Editing a minibinder against a DUF3828 domain-containing protein

The target was a DUF3828 domain-containing protein from Vitreoscilla sp.

Target sequence: MMFKKIALIFGLSLSSISMNSSADDALPIQTIQSLYSHSMEMSKHIEHFSNNELLVKFATPSLKKVFNADSAYVSKSKELGCLDHDVMWQTNDSAEGANLYLQQVDYKFIVVGIGATEGLEARSITYEMSCNANECKIDDLWYEDQSFKEGMTACLKELKAL

Starting binder: DDAERLLEAMEKLSGELAQKIIELFILIEEGKIEEARQILKTMDSEERRQFIRAFSLLIKIRQRRQ

A model of the two together, with the target as the first chain:
């Protein structure tokens, strides 16, 4: 009963920018906005642009480690690694035209909603940020309560690549 | 499926935590981010994780409506 009304409360459409940019540092959400803007812009010009390589440029050393270990495993073994999808879009299909909704929910968490497109369901990704005064980097991604870094680490250890 | 999963996640929570999470949903939707942060500060790390999971499901459901 109560929870069915929750969906009605969030029936509003996107687009409006002016969430109150409270007194908090906007650098974390701006970092994620930049990630998606770069992805969309590069995909216009480069067929099969690697969004995972772009994501690595925004990552902390800890998160980079799992991407690098996977790449090294694939390069050495010539086998499939643990990374089998476009991480920031959560699909191997085109997400062109999907609506994006970004919401900071804490100093270090940015929730990204990716709208449904024809044949592709809506997705949600929570970015865990690590920031200092000058920059924010992505330290992990969460799909609900599942850590990308933990999942990659477990898979890579099974392959003896970590 | 996602609506069922959201309801399941919320039903497992204490009444007090569920009420805080619903208030957070409303405050965030209204753009009252500083008020939402004050509530988040009253929550331990597990409670915050449960909120983030529930909120990510809600956003996923909302994104279907476009």

All structures and binding effects described here were computed, and none was measured.

With the edits I33H, L57K and L58V, the binder was predicted to bind less strongly than the starting template. Its Leu57 had rested against target Glu144 and its Leu58 against Phe10, while Ile33 had only grazed Gln103. The variant could not be placed reliably, so its new contacts were unknown and no single edit could be blamed.

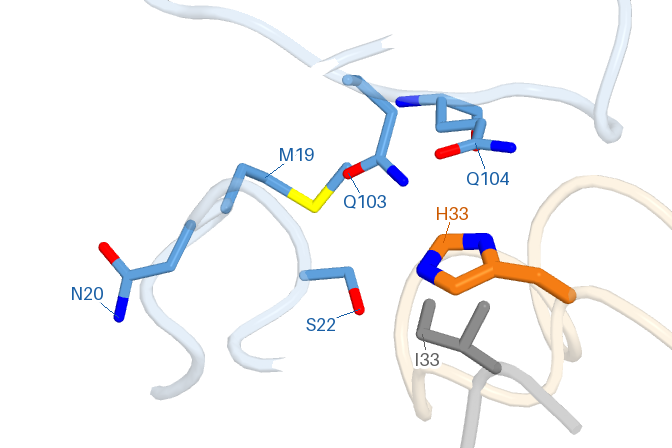
I33H near target Gln103 and Gln104, with the old side chain gray, the new one orange and target residues blue. Each close-up shows one of several predicted models, with close polar atoms joined by dashes; the discussion ignores those that don't recur across predictions.

Together, I28V, R53K and I59S stabilized the modelled complex, and this variant became the template. Val28 reached target Val105 as well as Gln103, Lys53 stayed beside Glu144 and Asp145, and Ser59 gave up the isoleucine's contact with Tyr101. The binder also shifted, bringing its Ile33 against target Gln104, Asp106 and Tyr107. That new seating may have outweighed losses such as binder Arg48's salt bridge to Asp106.

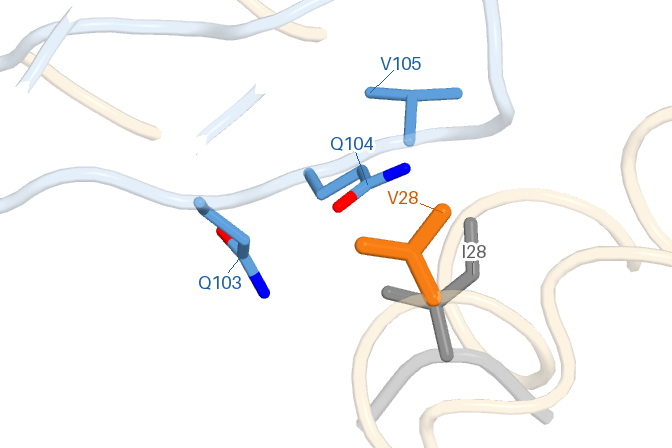
I28V beside target Gln103, Gln104 and Val105.

In the E11D and K60P variant, the predicted interaction was greatly weakened, and no dependable pose emerged. Binder Glu11 had made no steady contact, but Lys60 had lain along target Arg123 and Ser124 and paired with Glu144. Proline carries no charge and interrupts helical hydrogen bonding, so it plausibly disturbed the fourth helix.

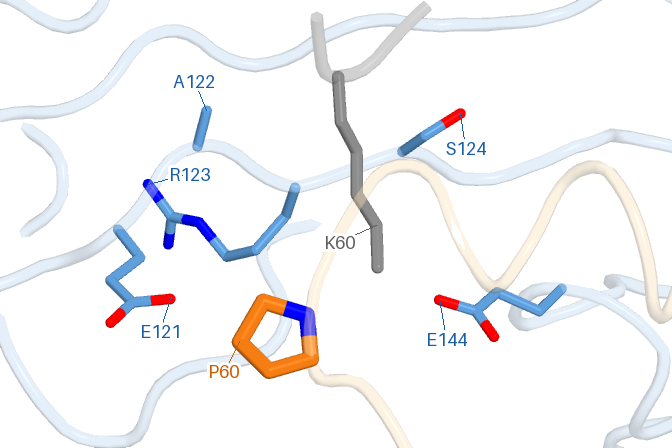
K60P overlaid on the template's pose, near target Arg123, Ser124 and Glu144.

The computed outcome of M10P, R62V and R65Y was a large loss of engagement. Binder Arg62 had touched target Tyr101 and hydrogen-bonded to Gln103, which a valine side chain cannot do. Met10 and Arg65 had offered little contact, though proline could have disrupted the first helix. The variant's position remained uncertain.

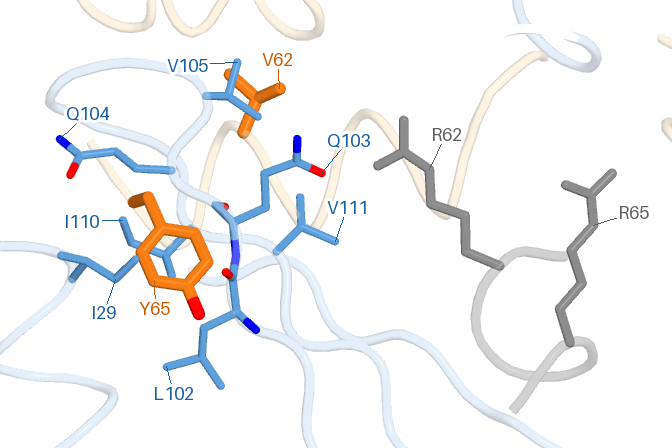
R62V and R65Y overlaid on the template's pose, with target Gln103, Val105 and Val111.

The predicted interaction between the target and the R5N and I33Y variant suffered badly, leaving no trustworthy pose. Neutral asparagine could not replace binder Arg5's salt bridge to target Glu144. In the third helix, tyrosine may have been too bulky for Ile33's place against Gln104, Asp106 and Tyr107.

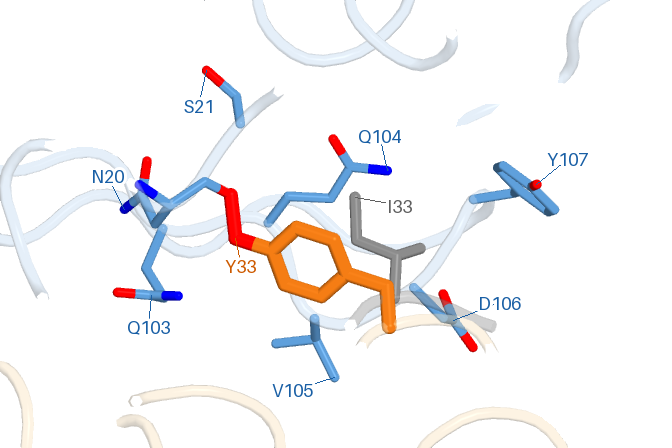
I33Y beside target Gln104, Asp106 and Tyr107.

Edited by I33Y and R65F, the binder was expected to bind less strongly, and its placement was again unsure. Binder Arg65 had only brushed target Phe10. This second loss with Tyr33, now with Arg5 intact, cast suspicion on the tyrosine, although it was never tried alone.

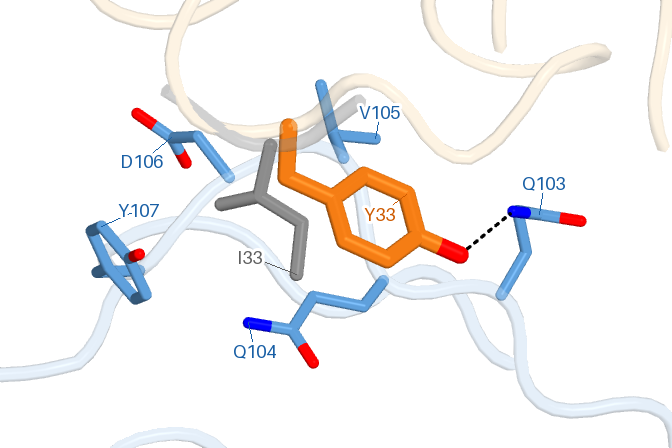
I33Y with the target stretch from Gln103 to Tyr107.

The edits L6K, L7I and E29V strongly destabilized the predicted complex. Binder Leu6 and Leu7 had made hydrophobic contacts with target Phe10 and Ile6, and Glu29 had hydrogen-bonded to Gln103. Adding charge to the first patch or removing that bond could have been costly, but no reliable pose was available to tell.

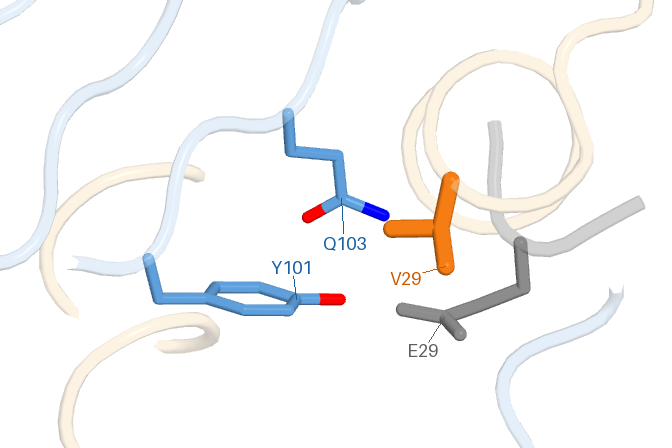
E29V overlaid on the template's pose, near target Tyr101 and Gln103.

In the K53Y, Q63K and R65L variant, the modelled interaction was much weakened, with no clear placement. Binder Lys53 had sat by the acidic target residues Glu144 and Asp145, where its positive charge probably helped. Gln63 had fitted against Gly113 and Gly115, while Arg65 had hardly taken part.

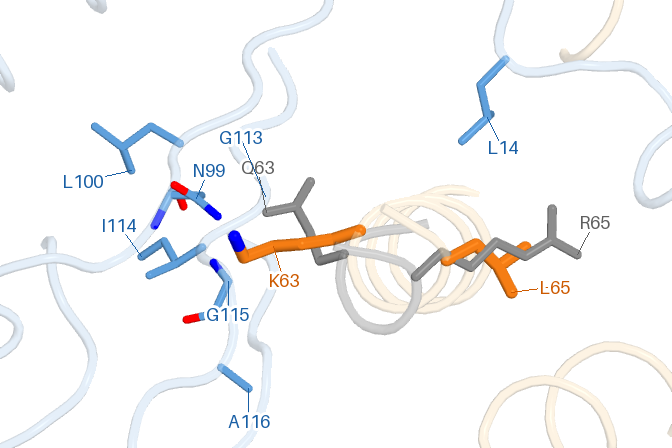
Q63K and R65L overlaid on the template's pose, with target Asn99, Gly113 and Gly115.

For I33E and R64Y, the predicted outcome was a large loss. Glutamate replaced binder Ile33 next to target Asp106, inviting repulsion, and tyrosine removed the charge behind Arg64's salt bridge to Glu121. Both explanations remained inferences, since the variant had no convincing pose.

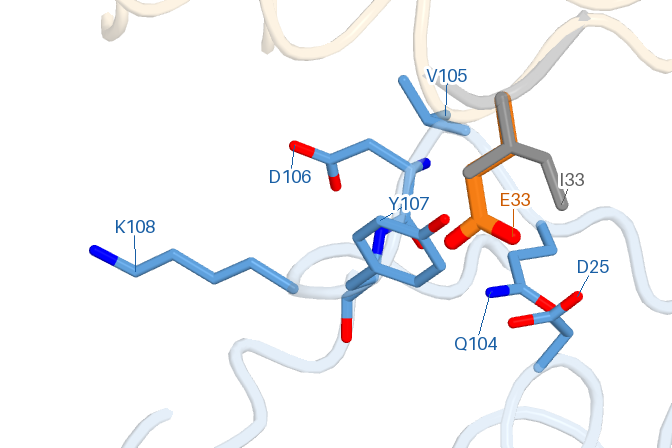
I33E overlaid on the template's pose, near target Gln104, Asp106 and Tyr107.

With E11L and Q63L, the computed interaction suffered and the pose became uncertain. Binder Glu11 had had no regular partner, whereas Gln63 had met target Gly113 and Gly115. Glycines leave the backbone accessible, which may suit glutamine's amide better than leucine's hydrocarbon tip.

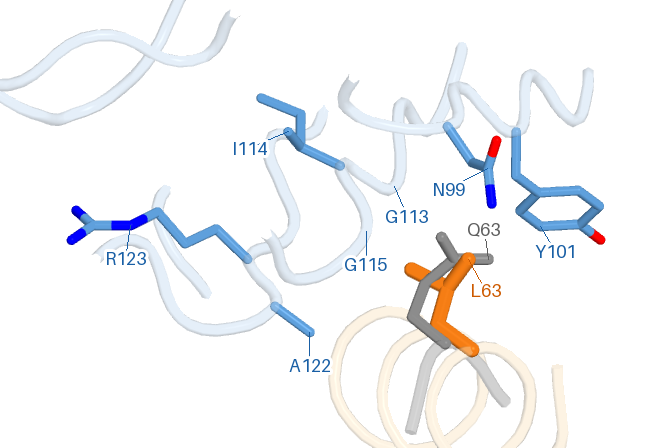
Q63L near target Gly113, Ile114 and Gly115.

Given S59F and K60R, the binder was predicted to bind less strongly. Where Ser59 had only skimmed the surface, Phe59 pressed against target Tyr101, Gln103, Val111 and Gly113. Arg60 kept the bridge to Glu144 but lost Ser124. Elsewhere, binder Ser56 lost a hydrogen bond to Ser124, and Ile33 parted from Tyr107. The larger side chains may have gained local contact at the expense of overall fit.

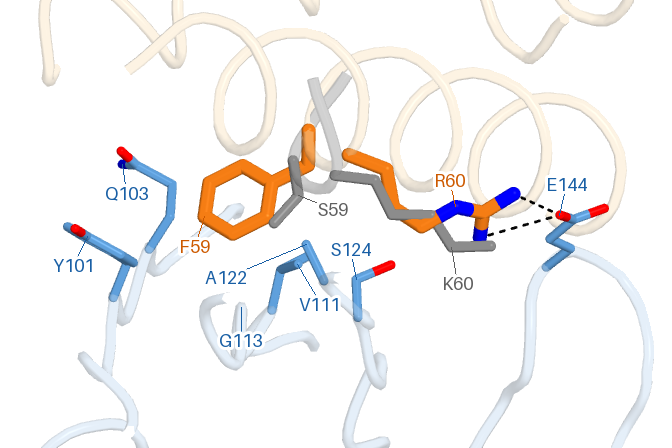
S59F and K60R among target Tyr101, Val111, Ser124 and Glu144.

The pair I22M and K60R destabilized the modelled complex, which no longer settled into a reliable arrangement. Binder Ile22, in the second helix, had touched target Lys5 and Ile9. Arginine had now replaced Lys60 in two weaker variants, hinting that positive charge alone was not enough beside target Arg123 and Glu144.

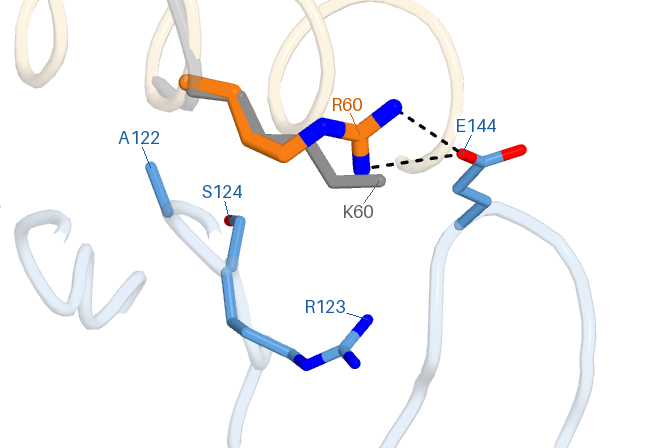
K60R near target Arg123, Ser124 and Glu144.

In the F51R and Q63E variant, the predicted interaction was severely weakened. Arginine put a charge where binder Phe51 had covered hydrophobic target Val105, and glutamate replaced Gln63 beside Gly113 and Gly115. Both charges may have been hard to bury, though no dependable pose confirmed this.

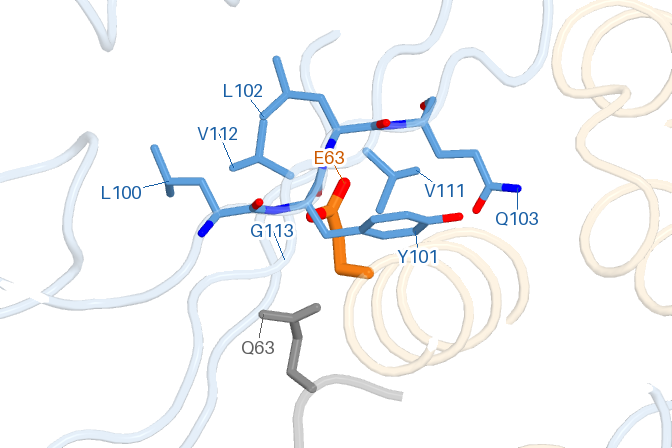
Q63E overlaid on the template's pose, near target Tyr101 and Gly113.

The predicted outcome of R37S and S59V was a large improvement, and this variant became the template. Ser37 kept the arginine's contact with target Tyr107. Val59 turned the serine's glancing contacts into packing against Tyr101, Val111 and Ser124, and binder Val28 gained a backbone hydrogen bond to Gln103. This outweighed losses that included binder Arg64's bridge to Glu121. A compact hydrophobic side chain seemed to suit position 59, although R37S may have contributed.

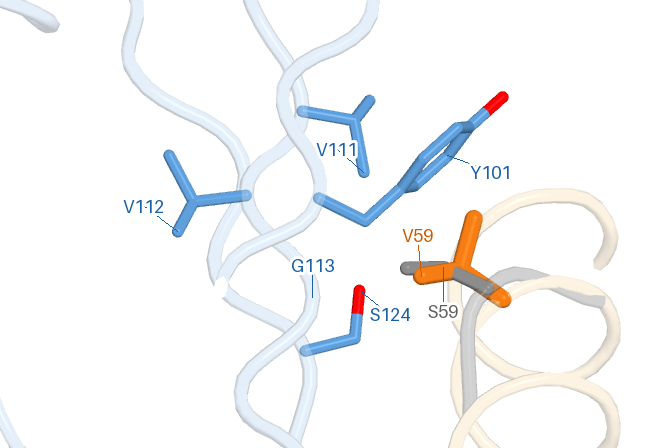
S59V among target Tyr101, Val111 and Ser124.

The modelled interaction with the A36V and R65A variant benefited, and both edits were carried forward. Binder Ala36 had scarcely reached target Val105, whereas valine nestled against both Val105 and Asp106. Position 65 had no steady contact before or after, so filling the gap at 36 was the likelier cause.

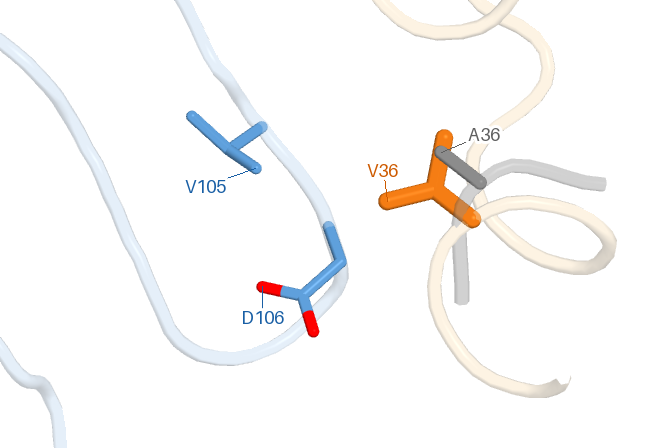
A36V beside target Val105 and Asp106.

With I33L and K60L, the binder was expected to bind about as strongly, and the template stayed. Leu33 kept the isoleucine's target partners. Leu60 added Ala122 to Arg123 and Ser124 but gave up the bridge to Glu144. The pose shifted and binder Ser56 lost a hydrogen bond to Ser124, so gains and losses may have cancelled.

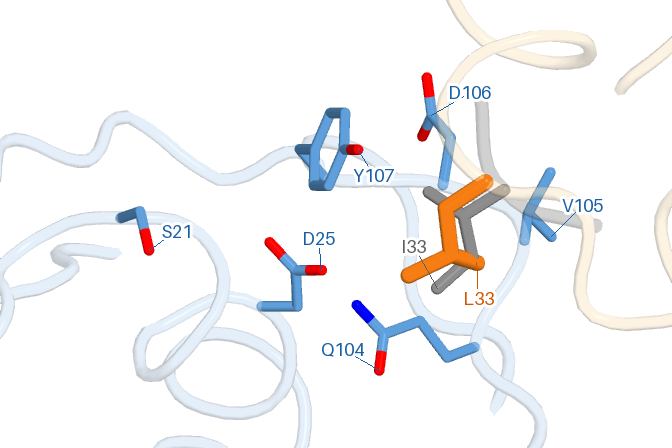
I33L beside target Gln104, Asp106 and Tyr107.

The combination of I33L, F55I and L58W stabilized the predicted complex and became the template. Leu33 again kept its partners, Ile55 retained only target Val111 from the phenylalanine's contacts, and Trp58 just grazed Ile9. Those contacts did little to explain the gain. It may have arisen nearby, where binder Leu40 met target Phe109 and Val59 reached Gln103. Meanwhile, binder Lys60 lost its salt bridge and Arg48 came near target Lys108.

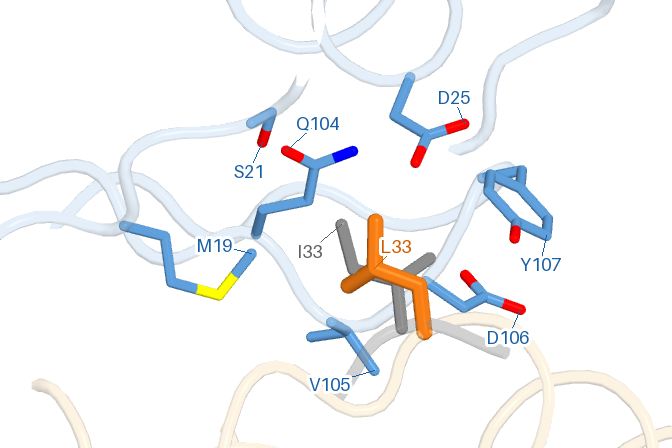
I33L with target Gln104, Val105, Asp106 and Tyr107.

In the A3V, E29Y and I52G variant, the computed interaction was greatly weakened. Val3 still touched target Phe10, and Tyr29 added Met19 to its contact with Leu12. Binder Ile52, however, had lain against target Phe109, Thr126 and Trp142, and glycine abandoned all three. Binder Leu40 also lost Phe109. Emptying this hydrophobic patch, with a residue that favors helices poorly, was the likeliest cause.

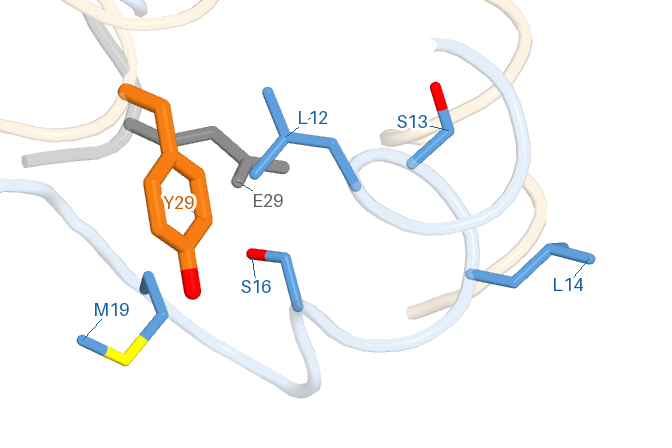
E29Y near target Leu12 and Met19.

The predicted outcome of R48L and K60L was an improvement, and both edits were kept. Leu48 made no steady contact but removed the positive charge near target Lys108. Leu60 again added Ala122, and this time there was no salt bridge to surrender. Relieved repulsion and extra packing may both have helped, despite a lost hydrogen bond between binder Ser56 and target Ser124.

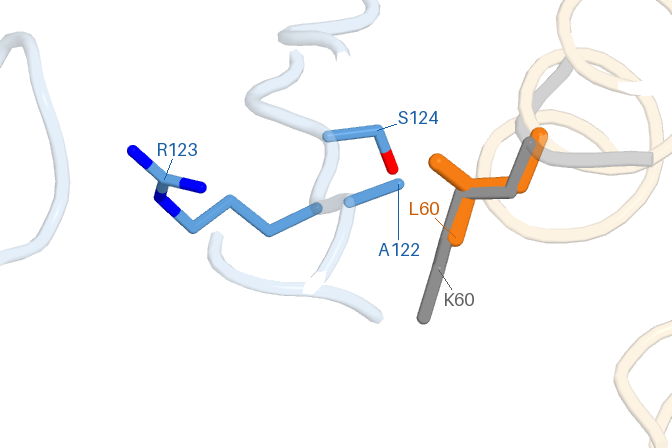
K60L against target Ala122, Arg123 and Ser124.

That variant was the best overall, with a confidently modelled interface and far better predicted binding than the start. It carried I28V, I33L, A36V, S37 in place of Arg37, R48L, R53K, F55I, L58W, I59V, K60L and R65A.

Final binder: DDAERLLEAMEKLSGELAQKIIELFILVEEGKLEEVSQILKTMDSEELRQFIKAISLWVLIRQRAQ

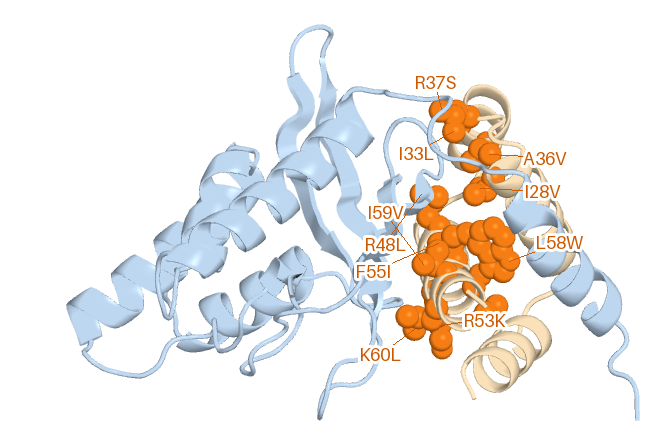
The final complex, with the target pale blue, the binder pale orange and side chains that differ from the start as orange spheres.

So what did this target want? The predictions favored hydrophobic side chains of moderate size across its strands and the adjoining loop. The binder's fourth helix supplied Ile52 for target Phe109, Thr126 and Trp142, Ile55 and Val59 for Val111, and Leu60 for Ala122 through Ser124. Binder Val28, Leu33, Val36 and Leu40 covered the stretch from Gln103 to Phe109, with the aromatic Phe51 also meeting Val105.

Around that core, the predictions favored positive charge facing acidic residues: binder Arg5 and Lys53 by target Glu144, and Arg49 by Asp145 and Glu150. They also favored keeping hydrogen-bonding side chains, with binder Arg62 reaching Tyr101 and Gln103, and Gln63 reaching the backbone of Asn99 and Gly113.

They disfavored helical prolines, glycine at binder position 52, aromatic or acidic residues at 33, phenylalanine at 59, arginine at 51 or 60, replacement of Gln63, and probably positive charge near target Lys108. Because every variant combined edits, each of these preferences remained an inference.